The starting design is a 64-residue helical minibinder that rests its second and third helices, a loop and its C-terminal tail against the target, nicotinamide-nucleotide adenylyltransferase from the TACK group of archaea.

Target: MKRALFIGRFQPFHIGHLESVKHILSTYDEVVVVVAAAQYSYTMENPFTAGERVEMVKRGLGPLYERSYIIPIDNVPSNYEWPRHVLNYTPRAEAVFSNNRFVRMLFQEYGYRTYETPLVEGVSGSIVRRRMAEGGDWRSLVPPPVASLIDEINGVERVKSLYAMRVSMRGERFEG

Starting binder: RLEELLEDLKEAWDKMDSDDLYELFNNNFDKLLEKGLTPNEIEDVFKRFAKRFFGIDSDDFSII

The predicted pose of the binder on its target:
């Protein structure tokens, strides 16, 4: 049994994440999808709750769900202790996949082999969220079942409201 | 020294076609290590950048 961790925020789960899972499962028997920063929600960078993100991952994985664990895990005050915290809540795994350099460094210090996953051009969480905020085409960037979930929770309206709230409260201009 | 680091990050940000803070931080993490910063110091620099240029408070920010 070969198992790997795939660590991300999934704000929201998008087609790049799905391709990453397919990439991992081409070599590993199972994947543990760790929904990181689980305690953050209702901010422009983290609009969706951990529970919503768990469901997005499950729906986005479709048949691949049968080879997957989905485990939400909070950040902890000490980044130094965070990999131990993750490992206490996850089934045993032998590798860590993340495109976040800081995540890879933390797990490397715990003796884990770490890897990047292939990127999908033009797809990132921030691109998806920006398109939601601006009324652009975000649906093509996520699996259709995830788009349906975002509709069910009024996710686009949530993101627009969070964007409007940030501008109203801060008034800061972005230089450059 | 902090101000210089923030200005360097701002220049890197301005060159990006993306508005993804995590992409910026990923691209610059190793450069800051090479300058002698510890991982905790690097996280602090990124949090200060997010606050100064985006108004994101440290309570709302996750480097992970």
């Amino acid at each position: 049994m070969k198992r790997a961790l795939f660590i991300g925020r999934f704000q929201p789960f998008h087609i790049g994440h799905l391709e990453s899972v397919k990439h991992i499962l081409s070599t590993y028997d199972e994947v543990v999808v760790v929904v990181a920063a689980a305690q953050y929600s209702y901010t422009m960078e983290n609009p969706f709750t951990a529970g919503e993100r768990v469901e997005m991952v499950k729906r986005g994985l479709g048949p691949l769900y049968e080879r997957s664990y989905i485990i939400p895990i909070d950040n902890v005050p000490s980044n130094y202790e965070w990999p131990r915290h993750v490992l206490n809540y996850t089934p045993r795994a032998e590798a860590v996949f993340s495109n976040n350099r800081f995540v890879r460094m933390l797990f490397q210090e715990y003796g884990y082999r770490t890897y990047e996953t292939p990127l999908v051009e033009g797809v990132s969480g921030s691109i998806v969220r920006r398109r939601m905020a601006e009324g652009g085409d975000w649906r093509s960037l996520v699996p259709p079942p995830v788009a349906s979930l975002i509709d069910e929770i009024n996710g686009v309206e949530r993101v627009k409201s969070l964007y409007a709230m940030r501008v109203s409260m801060r008034g800061e201009r972005f230089e450059g | 020294r902090l101000e210089e680091l923030l200005e360097d990050l701002k220049e890197a940000w301005d060159k990006m076609d993306s508005d993804d803070l995590y992409e910026l931080f990923n691209n610059n993490f190793d450069k800051l290590l090479e300058k002698g910063l510890t991982p905790n110091e690097i996280e602090d620099v990124f949090k200060r950048f997010a606050k100064r240029f985006f108004g994101i408070d440290s309570d709302d920010f996750s480097i992970i």

The binder's Phe29, Pro39, Ile63 and Ile64 gather around a hydrophobic target patch formed by Trp82, Phe102, Val103 and Met105. Binder Asp19 and Asp30 form salt bridges with target Arg130 and Arg101, respectively. All structures and binding changes here are computed predictions, not observations. Each round alters the baseline, the best binder so far.

Round 1 makes D59S in the tail, where Asp59 grazes target Tyr40. Would you keep this variant or drop it?

Result: Either way; predicted binding hardly shifts, and the baseline stays. Serine keeps the same faint contact.

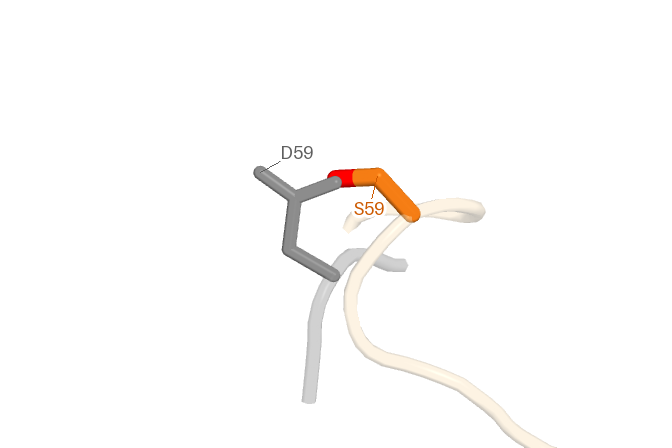
D59S, with the old side chain gray and the new one orange; target residues, blue in other close-ups, are too distant to draw. Here and below, any dashes link polar atoms that lie close in one sampled model; the text follows the consensus of the predictions, so the two can differ.

Round 2 makes S18T/Y22Q. The binder's loop residue Ser18 brushes target Ser126, and Tyr22, in its second helix, lies against target Arg9. Would you expect the pair to help the binder engage?

Result: Yes, it is predicted to help, and this becomes the baseline. Thr18 lightly contacts target Arg170, and Gln22 target Asn100. These faint contacts do not explain the gain, and neither substitution can be credited alone.

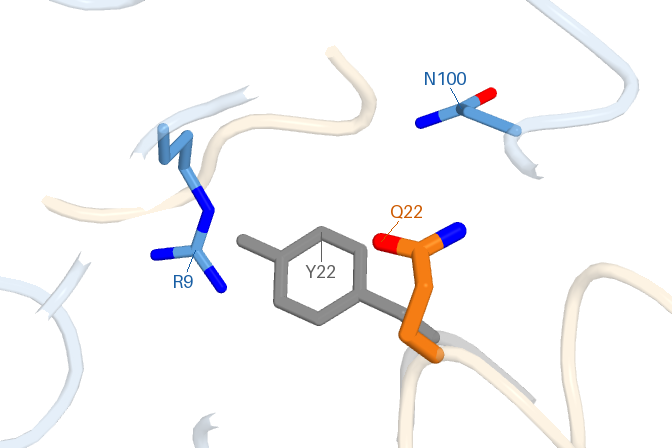
Y22Q with target Arg9 and Asn100.

Round 3 makes E43L in the third helix, where Glu43 hydrogen-bonds to target Asn79. Is binding lower or higher afterward?

Result: Far lower, by prediction. The binder can no longer be placed reliably, plausibly because leucine's side chain cannot supply that hydrogen bond.

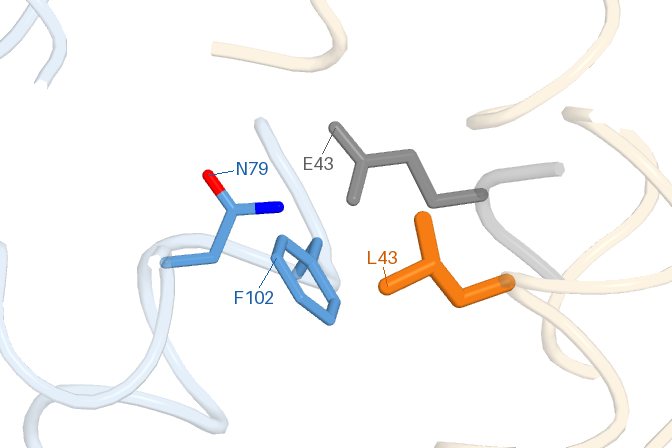
E43L with target Asn79 and Phe102.

Round 4 makes F53E in the third helix, where Phe53 just reaches target Arg173. Would you keep it or drop it?

Result: Drop it; predicted binding suffers greatly. Glu53 finds no lasting partner despite its complementary charge. Binder Gln22 gains contact with target Arg9, while Asp19 loses its packing against target Arg130. The ring may help support the binder's own fold.

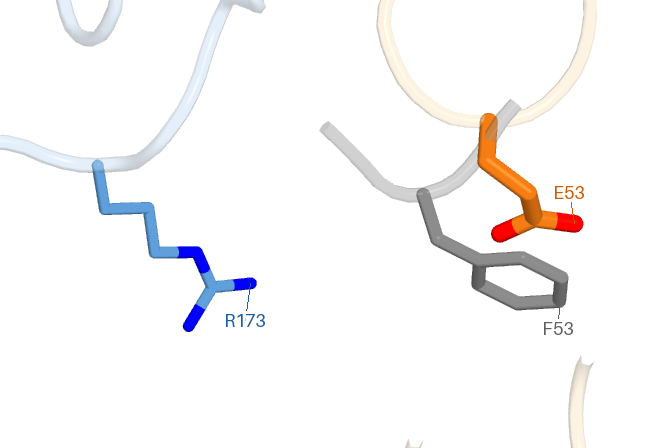
F53E with target Arg173.

Round 5 makes K10Y in the first helix, where Lys10 has no consistent target contact. Would you expect it to help?

Result: No, it is predicted to hinder engagement severely. Tyr10 also lacks a partner. Binder Asp19 trades its salt bridge with target Arg130 for a backbone hydrogen bond to target Arg166, and binder Ile64 leaves target Val103. The harm seems indirect.

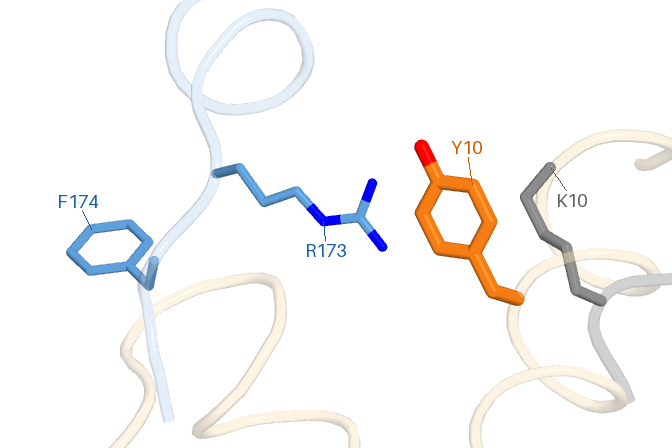
K10Y with target Arg173 and Phe174.

Round 6 makes D59Y. In the current baseline, the backbone of Asp59 hydrogen-bonds to target Tyr40. Is binding lower or higher afterward?

Result: Much lower in the model, with no dependable binding arrangement. A bulky ring here may keep the tail from settling.

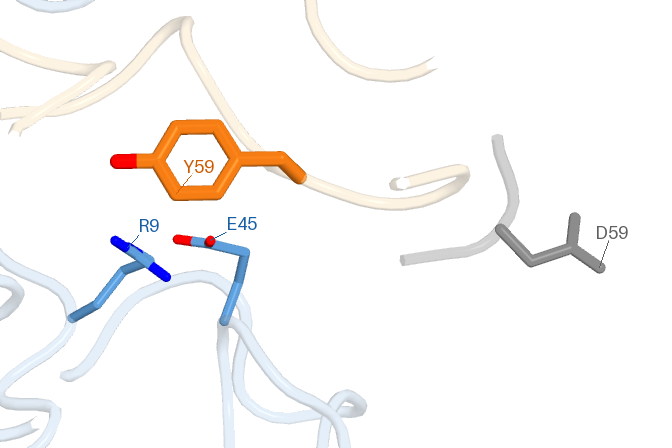
D59Y laid onto the earlier design's pose, with target Arg9 and Glu45.

Round 7 makes F61D in the tail, where Phe61 skims target Tyr40. Keep it or drop it?

Result: Drop it; predicted binding falls sharply, and the binder's placement becomes uncertain. So light a contact hardly explains this, but the ring may shape the tail in a way a small, charged side chain cannot.

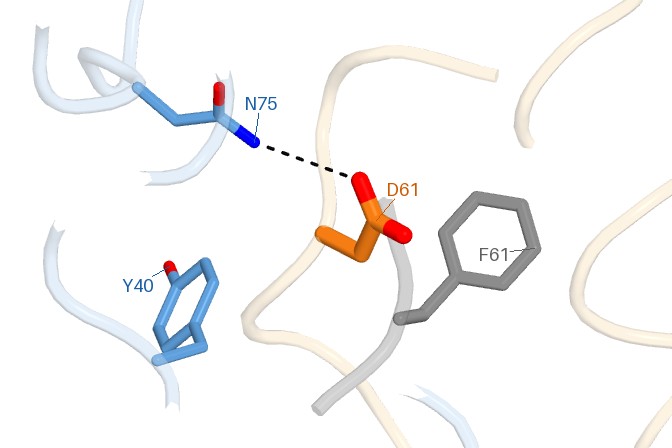
F61D with target Tyr40 and Asn75.

Round 8 makes W13Y/M16S. In the binder, first-helix Trp13 leans on target Arg170, while loop residue Met16 has no regular target partner. Would you expect these to help?

Result: No, they are predicted to hinder. Tyr13 still lies against target Arg170 and adds a hydrogen bond to it, but binder Asp19 and Asn26 lose their links to target Arg130 and Asn99, respectively. Those losses may outweigh the new contacts.

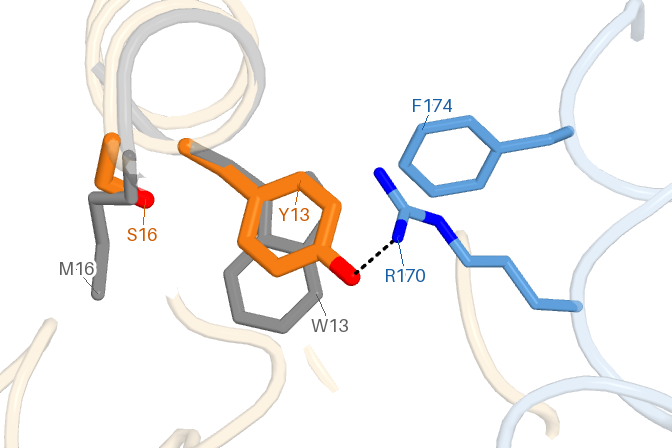
W13Y/M16S, with the old binder laid onto the new pose, beside target Arg170 and Phe174.

Round 9 makes I64Q at the tail's tip. Ile64 nestles among target Trp82, Phe102 and Val103, and its backbone hydrogen-bonds to target Asn100. Is binding lower or higher afterward?

Result: Far lower, the model predicts, and no clear docking emerges. A polar amide probably suits this greasy pocket poorly.

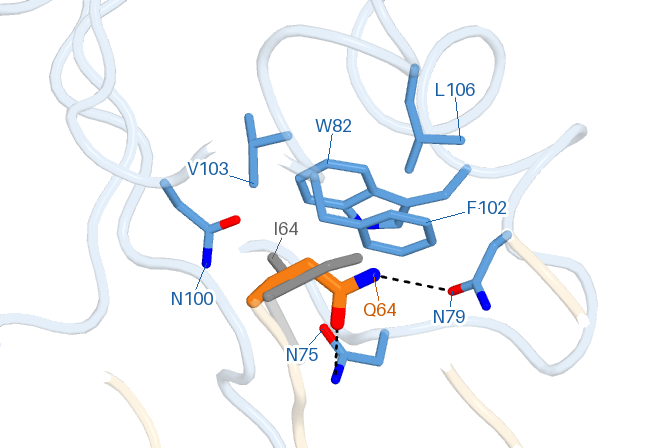
I64Q with target residues including Trp82, Asn100, Phe102 and Val103.

Round 10 makes D17E/L32F. Neither the binder's loop residue Asp17 nor its second-helix Leu32 stays in contact with the target. Would you keep the pair or drop it?

Result: Drop it; predicted binding suffers badly, leaving the binder without a reliable position. Interface contacts offer no explanation, and either substitution could be responsible.

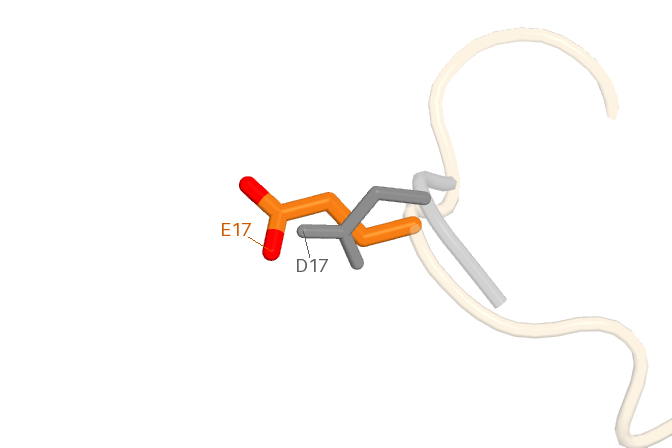
D17E laid onto the earlier design's pose, with no target residue near enough to draw.

Round 11 makes E23D/L33H in the second helix. Glu23 has no stable target partner, and Leu33 grazes target Arg101. Would you expect these to help?

Result: No, modelled engagement weakens. Asp23 hydrogen-bonds to target Ser126 and His33 meets target Met105, but binder Asp19 and Asn26 again lose target Arg130 and Asn99. New contacts, even with added salt bridges from the loop, apparently fail to compensate.

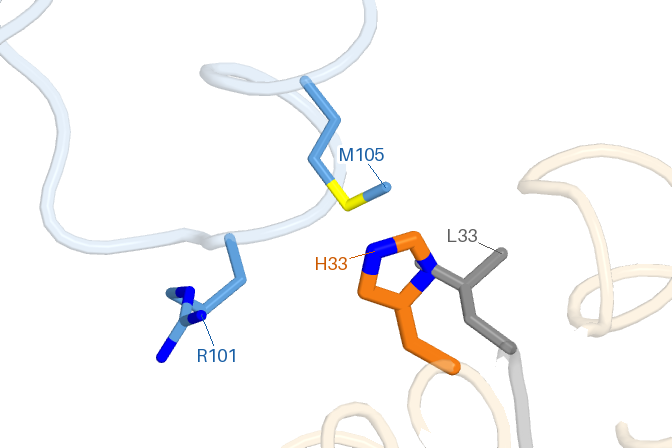
L33H with target Arg101 and Met105.

Round 12 makes D19Y/G55L, both in loops. Asp19 forms a salt bridge with target Arg130 and rests against target Arg170; Gly55 has no lasting target contact. Is binding lower or higher afterward?

Result: Lower, by prediction. Tyr19 settles against target Tyr163, Arg166, Val167 and Arg170, and Leu55 brushes target Arg173. However, binder Asn26 and Ile64 lose their hydrogen bonds to the target's Asn99–Arg101 stretch, suggesting that one patch gains at another's expense.

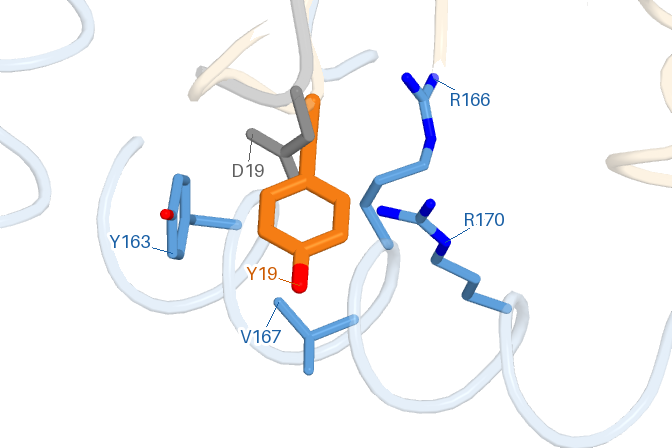
D19Y, with the old binder laid onto the new pose, beside target Tyr163, Arg166, Val167 and Arg170.

Round 13 repeats D59S, now on the S18T/Y22Q baseline, where the Asp59 backbone hydrogen-bonds to target Tyr40. Keep it or drop it?

Result: Keep it; predicted binding improves, and D59S joins the baseline. Ser59 only skims target Tyr40, so contacts do not explain the gain. The neutral outcome in round 1 suggests that the effect depends on the rest of the binder.

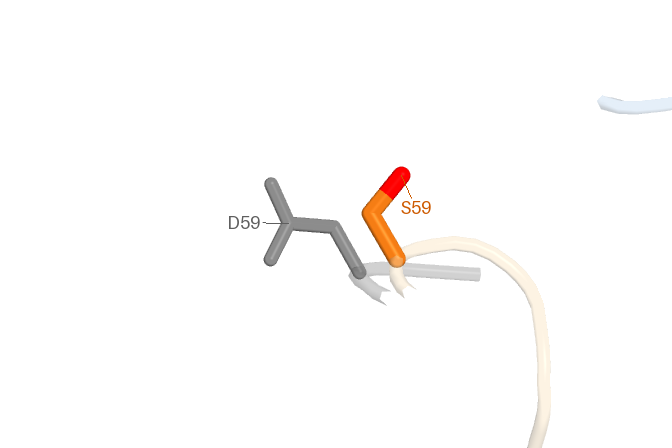
D59S, with no target residue near enough to draw.

Round 14 makes F29V in the second helix, where Phe29 presses against target Arg101, Phe102 and Met105. Would you expect it to help?

Result: Yes, it is predicted to help greatly, and it enters the baseline. Val29 still meets target Arg101 and Phe102, while binder Leu33 takes up target Met105. Binder Pro39 reaches target Leu106, and binder Asn40 hydrogen-bonds to the backbone of target Pro77. The smaller side chain probably lets both helices sit closer to the target.

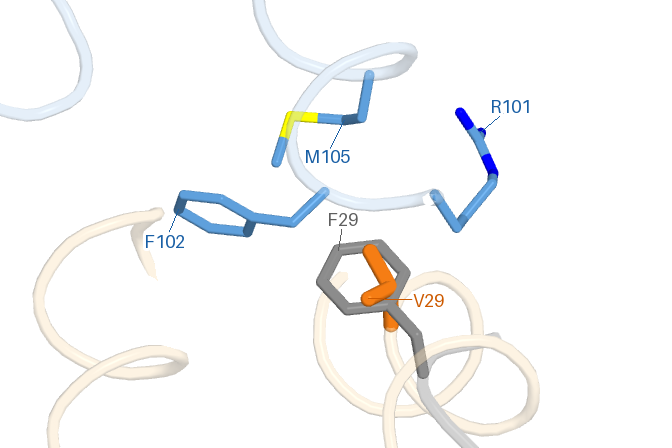
F29V with target Arg101, Phe102 and Met105.

Round 15 makes I63Y in the tail. Ile63 lies against target Phe102, and its backbone hydrogen-bonds to target Asn100. Is binding lower or higher afterward?

Result: Much lower, as computed. Tyr63 keeps the packing but loses the hydrogen bond. The binder shifts, separating its Pro39 from target Tyr80 and Leu106 and its Asn40 from target Pro77. The ring is probably too large here.

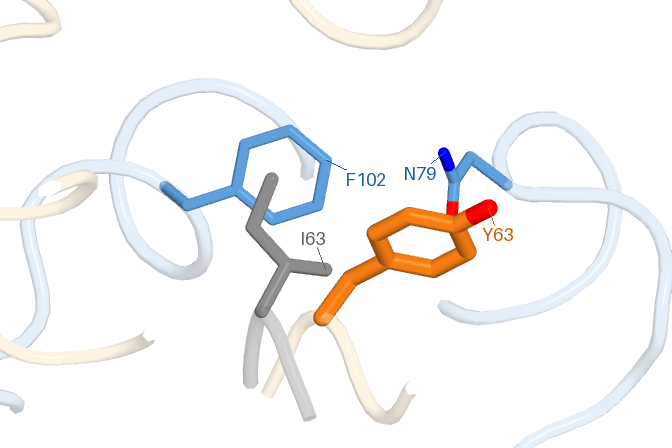
I63Y with target Asn79 and Phe102.

Round 16 makes I64E. Ile64 now contacts target Asn75 as well as Trp82, Phe102 and Val103, and retains its backbone bond to target Asn100. Would you keep this variant or drop it?

Result: Drop it; predicted binding falls steeply, with no trustworthy placement. As with glutamine, the pocket seems to disfavor a polar group, and burying a charge is generally costly.

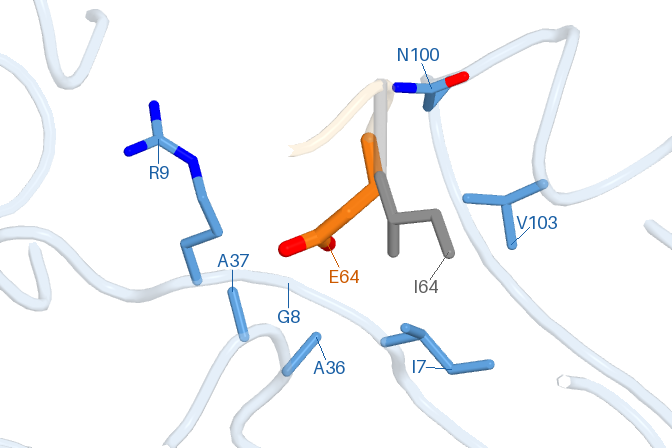
I64E with target residues including Arg9, Ala36, Asn100 and Val103.

Round 17 makes S62D in the tail, where Ser62 rests against target Tyr40 and hydrogen-bonds to target Asn75. Would you expect it to help?

Result: No, it is predicted to hinder strongly. Asp62 keeps both contacts, but the binder moves. Its Trp13 and Met16 gain target Arg170, while its Pro39, Asn40 and Ile56 lose target Phe102, Pro77 and Glu45, respectively. The added size or charge may force a poorer seating.

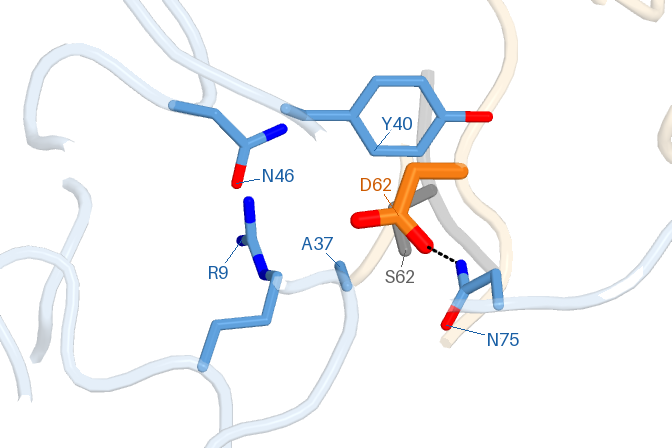
S62D with target residues including Tyr40, Asn46 and Asn75.

The best design overall carries S18T/Y22Q/F29V/D59S and is predicted to bind far better than the start, with a confidently modelled interface.

Final binder: RLEELLEDLKEAWDKMDTDDLQELFNNNVDKLLEKGLTPNEIEDVFKRFAKRFFGIDSSDFSII

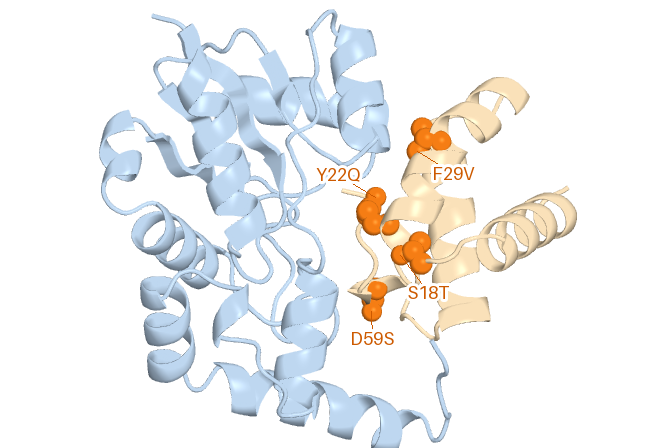
The final complex, with the target pale blue, the binder pale orange and side chains that differ from the start as orange spheres.

The predictions favor a binder that covers the target's Phe102 patch with compact hydrophobic side chains: Val29, Leu33, Pro39 and Ile42 from the helices, and Ile63 and Ile64 from the tail. Polar contacts surround them. Binder Asn26 bonds to the target backbone at Asn99 and Arg101, Asp30 pairs with target Arg101, and Asn40 and Glu43 bond to target Asn79. In the binder's tail, Asp60 bonds to target Thr43 and Asn46, and small, neutral serine is favored at positions 59 and 62.

The predictions disfavor tyrosine at binder positions 59 and 63, polar residues at 64, aspartate at 61 and 62, and leucine at 43. They also favor retaining binder Lys10 and Phe53 despite their scant target contact, and avoiding new contacts that come at the cost of the existing fit of the helices and tail.